# Designing a minibinder for an anti-anti-sigma factor

The binder covers a mixed surface on the anti-anti-sigma factor of *Actinoplanes lutulentus*. Loops present several charged side chains and a phenylalanine, while neighboring helices offer both polar and nonpolar groups.

Target sequence: MSSDIFLGGTPLTVEIRRDTPSSSTVIALIGEVDRDSCSKVLQSVGQVLRDGNVPLRIRMDLAEVTFLDSAGIRTLLHCRRDATRTGCEFGIDPAHENVYQVIEISGLVEVFKLPPRA

Starting binder, 77 residues: MKELIKKQLKRLPRLDPEDRFEQMKIIYKLAPREGIVEIKGGGNFPINFEEFEEYMNKEVTKRLKKILKDIKEVLNQ

Predicted structure:
Amino acid sequence: MSSDIFLGGTPLTVEIRRDTPSSSTVIALIGEVDRDSCSKVLQSVGQVLRDGNVPLRIRMDLAEVTFLDSAGIRTLLHCRRDATRTGCEFGIDPAHENVYQVIEISGLVEVFKLPPRA
Amino acid sequence: MKELIKKQLKRLPRLDPEDRFEQMKIIYKLAPREGIVEIKGGGNFPINFEEFEEYMNKEVTKRLKKILKDIKEVLNQ
């Protein structure tokens, strides 16, 4: 019986860094954000929001995310909704070009506060 | 762009139905203005959303019919 929970799944690394002076938290994702990894994203953002010291802002660093699909977008919108409910600002900065393109064609650049392209 | 679109297409069948519909819209908008994207390892993708959805529904139905046929053959052996 196989016990490898990542068999057939997409690996995703999550790094969380707090910036106490600005009361902001950076959540950096490395890998792919899709149906298989979206629960890890939701859990990570949820953990930051349920911590005793909710930040004023969460900044998603997606520079190392090379793939984003519709399940990933739905998850990020869910995370944004959860953050907004606590009074926490939510945005994406920076984003890999692949991610930027998917967000841009989805009409969500302003929703996620993506910076202008170079 | 070709590699991103190909990957987006390959991952499509594993999405839940509502996510799949949204994914088809993403793929359509990522395709060139002419709507042509290679499918079948080299084919073209000249569609609007309605044509793409119809194509995908046809492929899913074909796979289900094959599976049911295989099951019936096993049960009748």

The binder's first helix mainly faces the target loops bearing Glu32 to Asp36 and Phe67. Its second helix reaches from target Asp69, Ser70 and Arg74 to Ile105. All structures and binding effects here are computed, not measured. Each candidate is made from the best binder so far, the parent sequence, and compared with it.

## Q23L

Binder Gln23, in helix 2, rests against target Asp69 and hydrogen-bonds to the backbone of Ser70. Is Q23L good or bad for binding?

Prediction: Very bad. The candidate has no reliable bound position. Leucine's side chain cannot form hydrogen bonds, so the substitution probably removes a polar anchor.

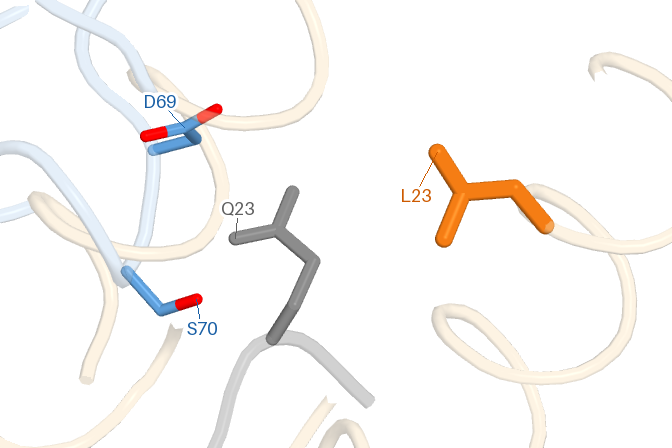
Q23L laid onto the parent's pose, with the old side chain gray, the new one orange, and target Asp69 and Ser70 blue. Each close-up shows one of several predicted models, with close polar atoms joined by dashes; a bond that most other predictions lack is treated as absent in the text.

## E22T

Binder Glu22, in helix 2, only grazes target Ser70. With E22T, would the binder hold on more firmly?

Prediction: No, less firmly. Thr22 packs against target Ser70, binder Gln23 gains a hydrogen bond to that serine, and binder Met1 meets target Gln101. However, Gln23 leaves target Asp69, and binder Arg14 loses its backbone hydrogen bond to target Arg35, suggesting an unfavorable shift in fit.

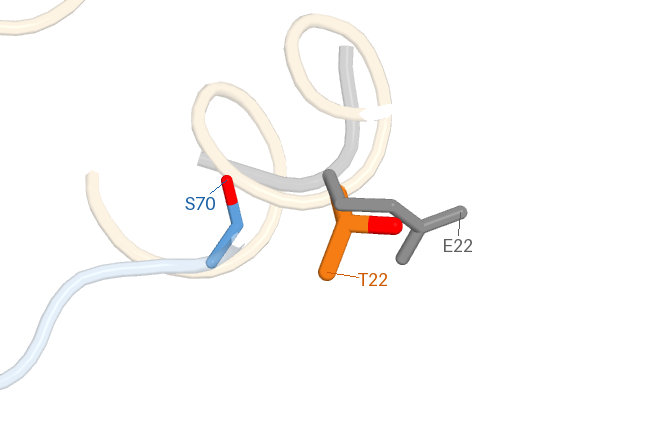
E22T beside target Ser70.

## Q8H, R11V, L15D and D19Q

Binder Gln8 and Arg11 touch target Phe67, while binder Leu15 makes only glancing contacts. Arg11 forms salt bridges with target Glu32 and Asp34, as binder Asp19 does with target Arg74. What do these substitutions do to the interaction?

Prediction: They loosen it greatly, leaving no dependable pose. Lost charge pairing is a plausible cause, though no single substitution can be blamed.

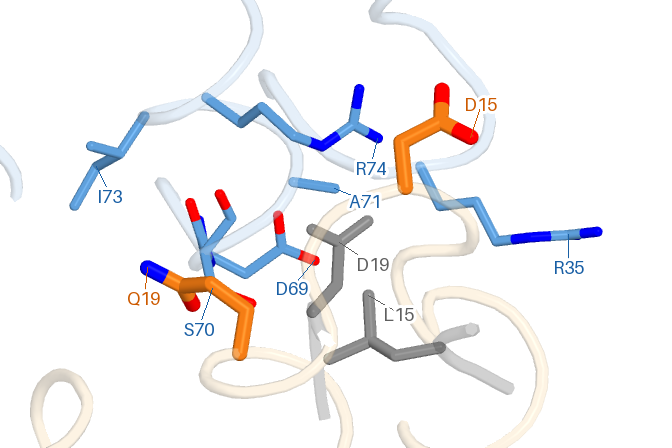
D19Q and L15D on the parent's pose, near target Arg35, Asp69, Ser70 and Arg74.

## R11K

Binder Arg11, in helix 1, pairs with target Glu32 and Asp34 and leans on Phe67. Does R11K reduce affinity?

Prediction: No, it stays about the same. Lysine, also long and positive, keeps these contacts, although binder Ile26 slips off target Ile105. The substitution is not carried forward.

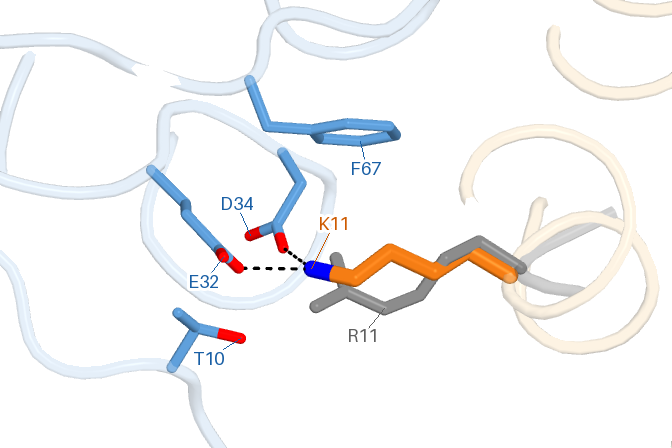
R11K with target Thr10, Glu32, Asp34 and Phe67.

## L4E, D16N, E22K and L30V

Binder Leu4 and Leu30 touch target Asn98 and Ile105, respectively. Binder Asp16 pairs with target Arg35, and binder Glu22 skims target Ser70. If we introduce these substitutions, does binding go down?

Prediction: Yes, it drops sharply, and no convincing complex emerges. Losing both leucines and a salt bridge may contribute, but the effects cannot be separated.

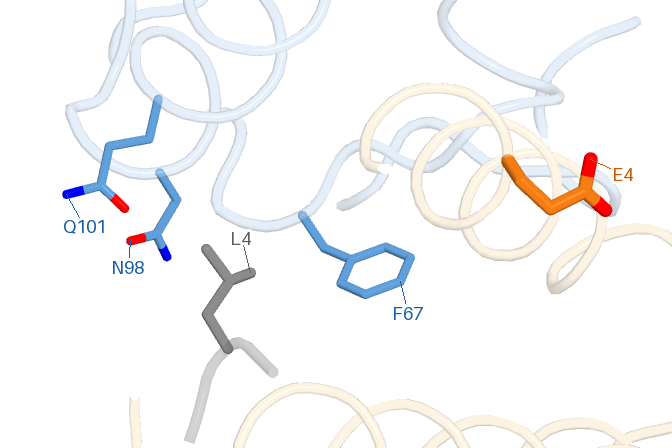
L4E on the parent's pose, near target Phe67, Asn98 and Gln101.

## L4V, R11Y, D19Q and K29F

Binder Leu4 meets target Asn98, and binder Lys29 meets target Ile105. Binder Arg11 and Asp19 both make salt bridges. Is this combination good or bad for binding?

Prediction: Very bad, with the binder's placement uncertain. As in the earlier candidate containing D19Q, positions 11 and 19 both lose their charges, a possible common cause.

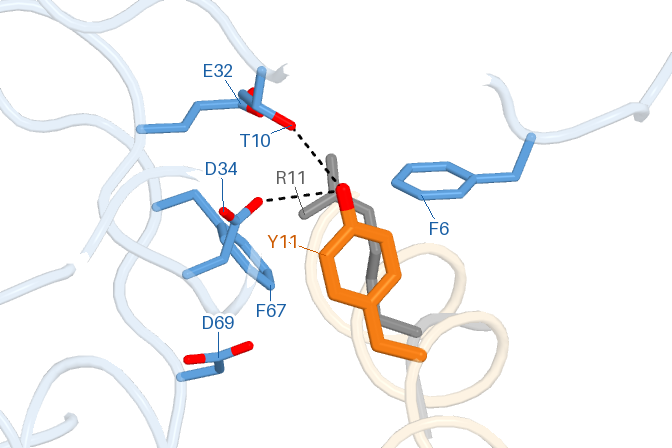
R11Y near target Glu32, Asp34, Phe67 and Asp69.

## M1R, L4E, E22D and Q23I

Binder Met1 and Glu22 lightly brush the target. Binder Leu4 touches target Asn98, and binder Gln23 bonds to the backbone of target Ser70. Would these substitutions give a firmer hold?

Prediction: No, a far weaker one, without a reliable pose. Like leucine, Ile23 cannot make glutamine's hydrogen bond, which may be explanation enough, though the other substitutions could contribute.

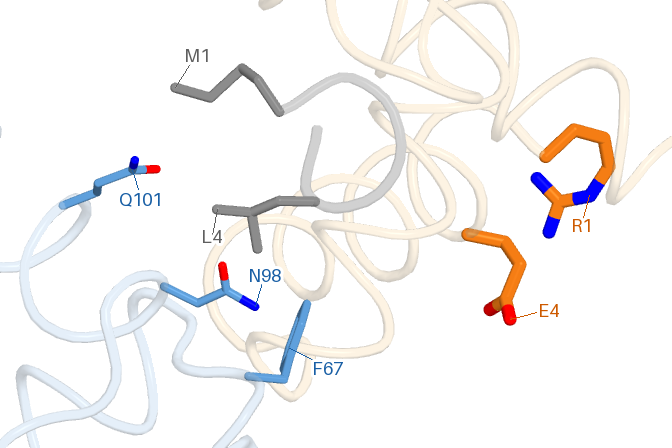
L4E and M1R on the parent's pose, near target Phe67, Asn98 and Gln101.

## L4H, D19W, Q23H and I26L

Binder Asp19, Gln23 and Ile26 all contact target Ser70, while binder Leu4 sits against target Asn98. What does replacing them this way do to the interaction?

Prediction: It loosens severely, and the binder cannot be placed with confidence. Bulky rings may crowd the area around target Ser70, and tryptophan cannot form a salt bridge with target Arg74.

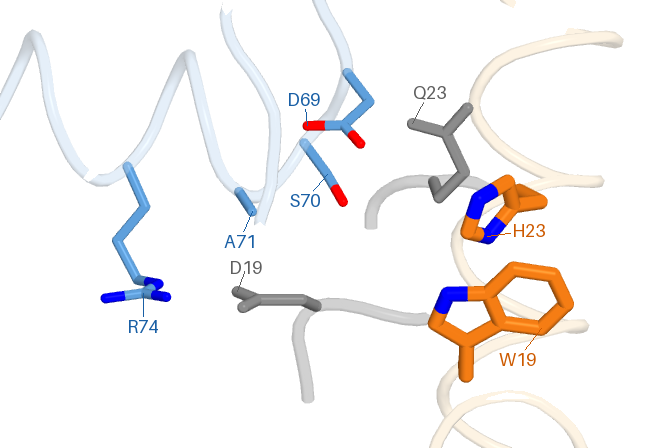
D19W and Q23H on the parent's pose, with target Asp69, Ser70, Ala71 and Arg74.

## E54G

Binder Glu54 lies in a loop and has no lasting contact with the target. Does E54G reduce affinity?

Prediction: No, it leaves affinity much as it is. Gly54 makes no steady contact either, so this side chain appears dispensable. The parent sequence keeps Glu54.

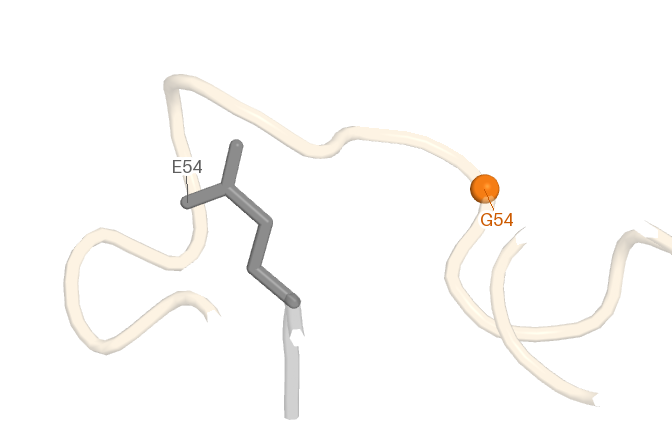
E54G with the old binder laid onto the new pose and no target residue close enough to draw.

## R11I

Binder Arg11 reaches both Glu32 and Asp34 on the target. If we introduce R11I, does binding go down?

Prediction: Yes, it drops. Ile11 merely brushes target Phe67 and Asp69. Binder Gln23 gains a hydrogen bond to target Ser70, but this apparently cannot replace the salt bridges that arginine or lysine supplies.

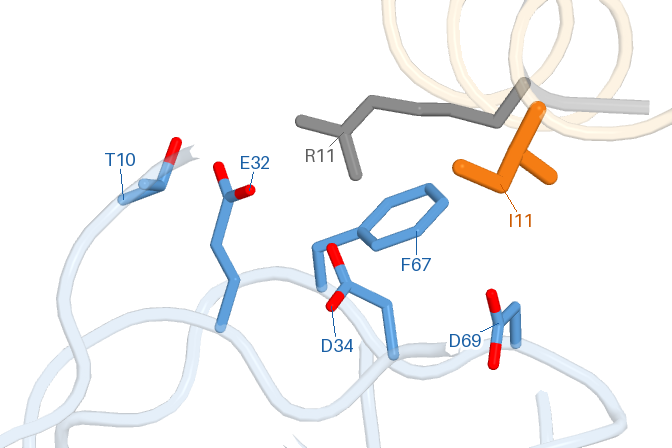
R11I near target Glu32, Asp34, Phe67 and Asp69.

## K7N, D16E, Q23T and I26L

Binder Lys7 and Asp16 pair with target Glu32 and Arg35, respectively, while binder Gln23 and Ile26 meet target Ser70. Are these substitutions good or bad for binding?

Prediction: Very bad, with no trustworthy bound arrangement. Asn7 lacks a charge and Thr23 may be too short to reach the target backbone, but neither effect is isolated.

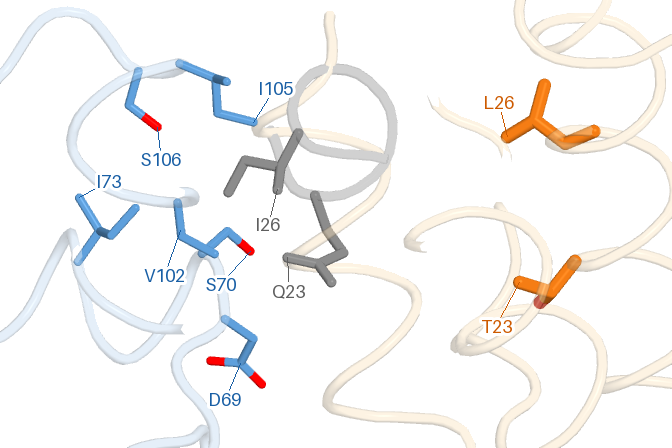
I26L and Q23T on the parent's pose, near target Asp69, Ser70, Val102 and Ile105.

## R14K

Binder Arg14, in helix 1, makes a backbone hydrogen bond to target Arg35 and a salt bridge with Asp36. With R14K, would the binder hold on more firmly?

Prediction: Yes, more firmly, and this candidate becomes the parent sequence. Lys14 gives up both interactions and only grazes target Arg35, while binder Met1 gains packing against target Gln101. These contacts do not readily explain the improvement.

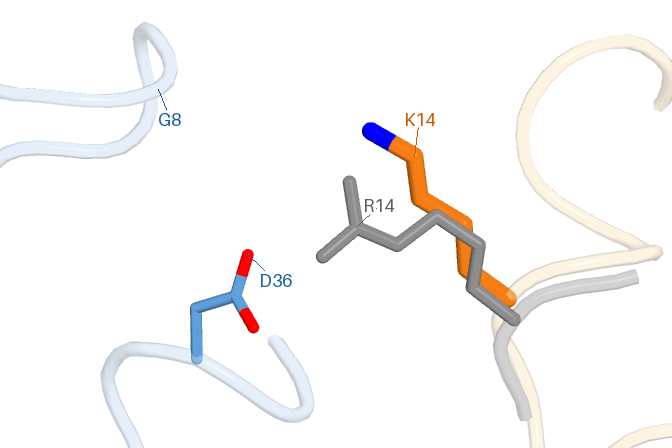
R14K with target Gly8 and Asp36.

## K14R, F52D, K58P and V74K

Binder Lys14 skims target Arg35. Binder Phe52, in a loop, and Lys58 and Val74, in helix 3, make no steady target contact. What do these substitutions do to the interaction?

Prediction: They tighten it, and all four enter the parent sequence. Arg14 recovers its bonds to target Arg35 and Asp36, while the other three still lack steady contacts. Since lysine outperforms arginine in the previous comparison, the gain may come from those three acting on the binder's fold.

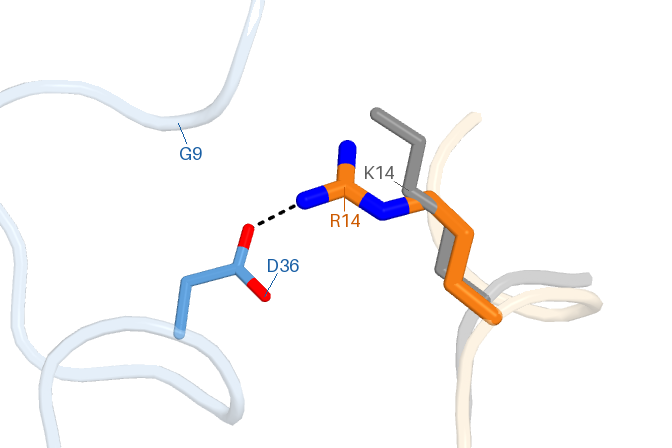
K14R with target Gly9 and Asp36.

## L4R, R11K, K29R and R33E

In this parent, binder Leu4 touches target Phe67 and Asn98, and binder Arg11 bridges target Glu32 and Asp34. Binder Lys29 and Arg33 lie against target Ile105, with Arg33 also pairing with target Glu104. Do these substitutions reduce affinity?

Prediction: Yes, greatly. Arg4, Arg29 and Glu33 all make new hydrogen bonds, but Lys11 misses target Glu32, and the bridge to target Glu104 disappears. Charge reversal at position 33 is a plausible contributor, untested alone.

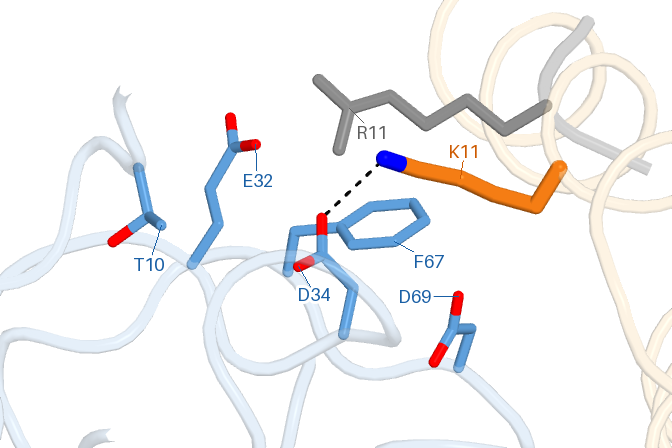
R11K near target Glu32, Asp34, Phe67 and Asp69.

## E22L

Binder Glu22 has only a glancing contact with target Ser70. If we introduce E22L, does binding go down?

Prediction: Yes, it drops. Leu22 nestles against target Ser70, Ile73 and Ser106, and salt bridges form elsewhere. Yet, as with E22T, binder Gln23 loses its packing on target Asp69, and binder Arg14 loses its backbone hydrogen bond. Closer packing here may displace the rest of the interface.

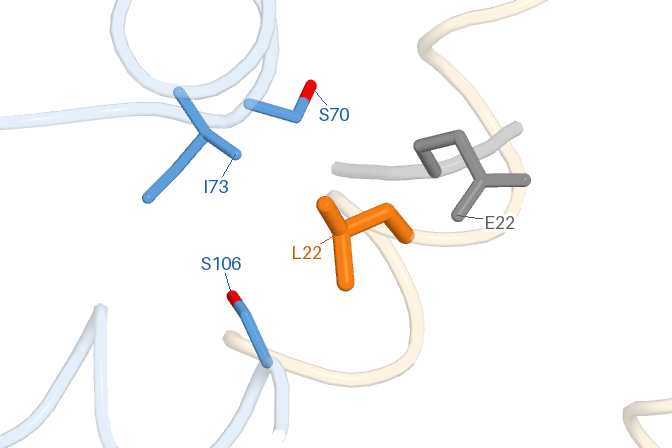
E22L with target Ser70, Ile73 and Ser106.

## P58K

Binder Pro58, in helix 3, has no persistent target contact. Is restoring the original lysine good or bad for binding?

Prediction: Very bad. Lys58 makes no steady contact either, and binder Gln8 even gains a hydrogen bond to the backbone of target Leu68, so contacts do not explain the loss. This reversal isolates Pro58 as important in this parent, perhaps because its constrained backbone shapes the fold.

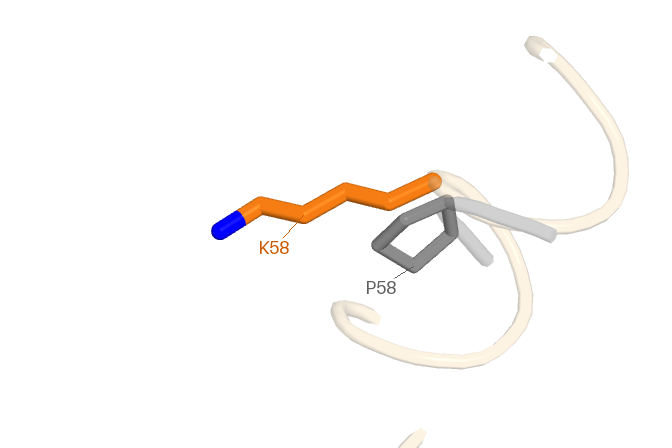
P58K, with no target residue near enough to draw.

## M1K, D16L, E22S and I26L

Binder Met1 rests on target Gln101, and binder Ile26 on target Ser70. Binder Asp16 and Glu22 scarcely touch the target in this parent. Would these substitutions give a firmer hold?

Prediction: No, a far weaker one, with no reliable placement. Every candidate containing I26L fares similarly, but each carries other substitutions, so the cause remains open.

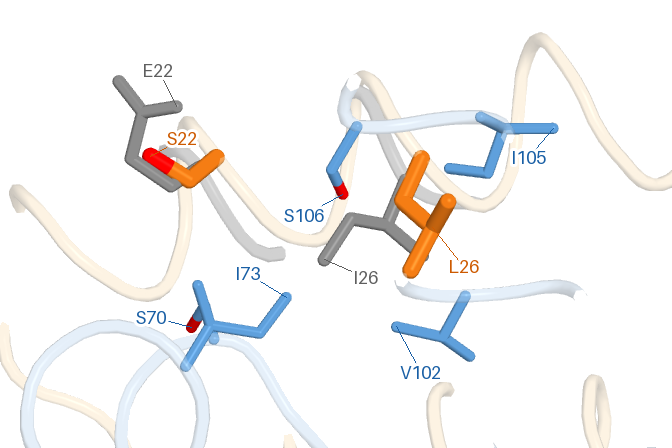
I26L and E22S on the parent's pose, near target Ser70, Ile73, Val102 and Ile105.

## R11A

Binder Arg11 still pairs with target Glu32 and Asp34 and lies against Phe67. What does R11A do to the interaction?

Prediction: It loosens it. Ala11 hardly reaches target Phe67 and Asp69, and binder Leu4 also comes away from Phe67. Binder Gln8 and Asp19 gain contacts, but, as with isoleucine, the missing salt bridges probably matter more.

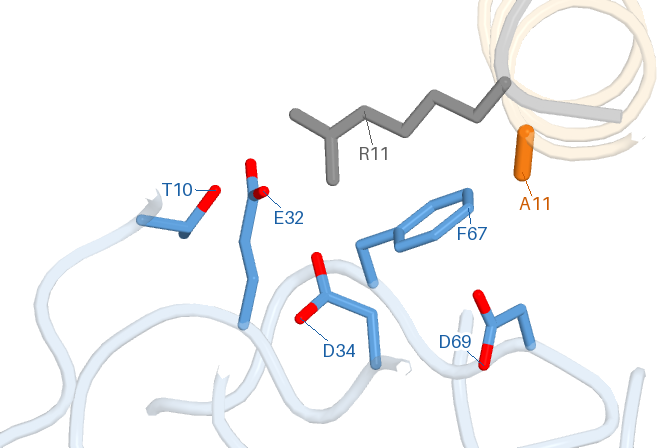
R11A near target Glu32, Asp34, Phe67 and Asp69.

## What this target wants from a binder

The best design is the candidate made with K14R, F52D, K58P and V74K. Because K14R restores the original residue, only the other three distinguish it from the start. It is predicted to bind far better than the starting binder, with a confidently modelled interface.

Final sequence: MKELIKKQLKRLPRLDPEDRFEQMKIIYKLAPREGIVEIKGGGNFPINFEEDEEYMNPEVTKRLKKILKDIKEKLNQ

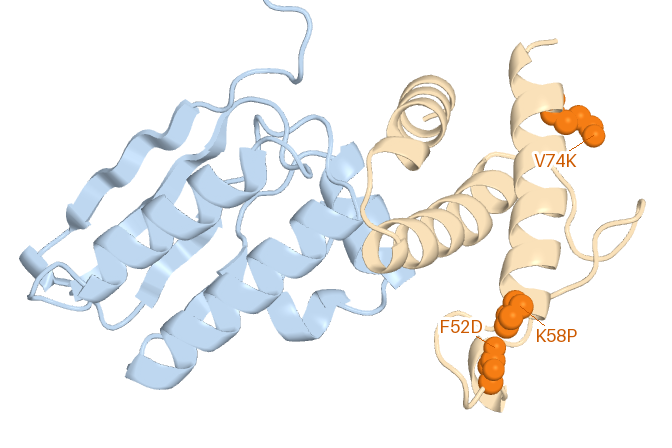
The final complex, with the target pale blue, the binder pale orange, and side chains that differ from the start as orange spheres.

On binder helix 1, the predictions favor a long, positive side chain at position 11, facing target Glu32 and Asp34. Binder Lys7 also pairs with Glu32 and joins Leu4, Gln8 and Arg11 around target Phe67. Position 14 accommodates lysine or arginine, and its salt bridge appears optional.

On helix 2, they favor glutamine at position 23, hydrogen-bonded to the backbone of target Ser70. The best model also pairs binder Asp19 with target Arg74 and binder Arg33 with target Glu104, while binder Lys29 and Leu30 cover target Ile105. Those four positions are changed only in combinations, so their individual requirements are less certain. Away from the interface, the predictions favor proline at position 58, while the roles of binder Asp52 and Lys74 remain unresolved.

The predictions argue against uncharged residues at binder position 11, leucine at 23, and threonine or leucine at 22, where added contact with the target comes with weaker computed binding.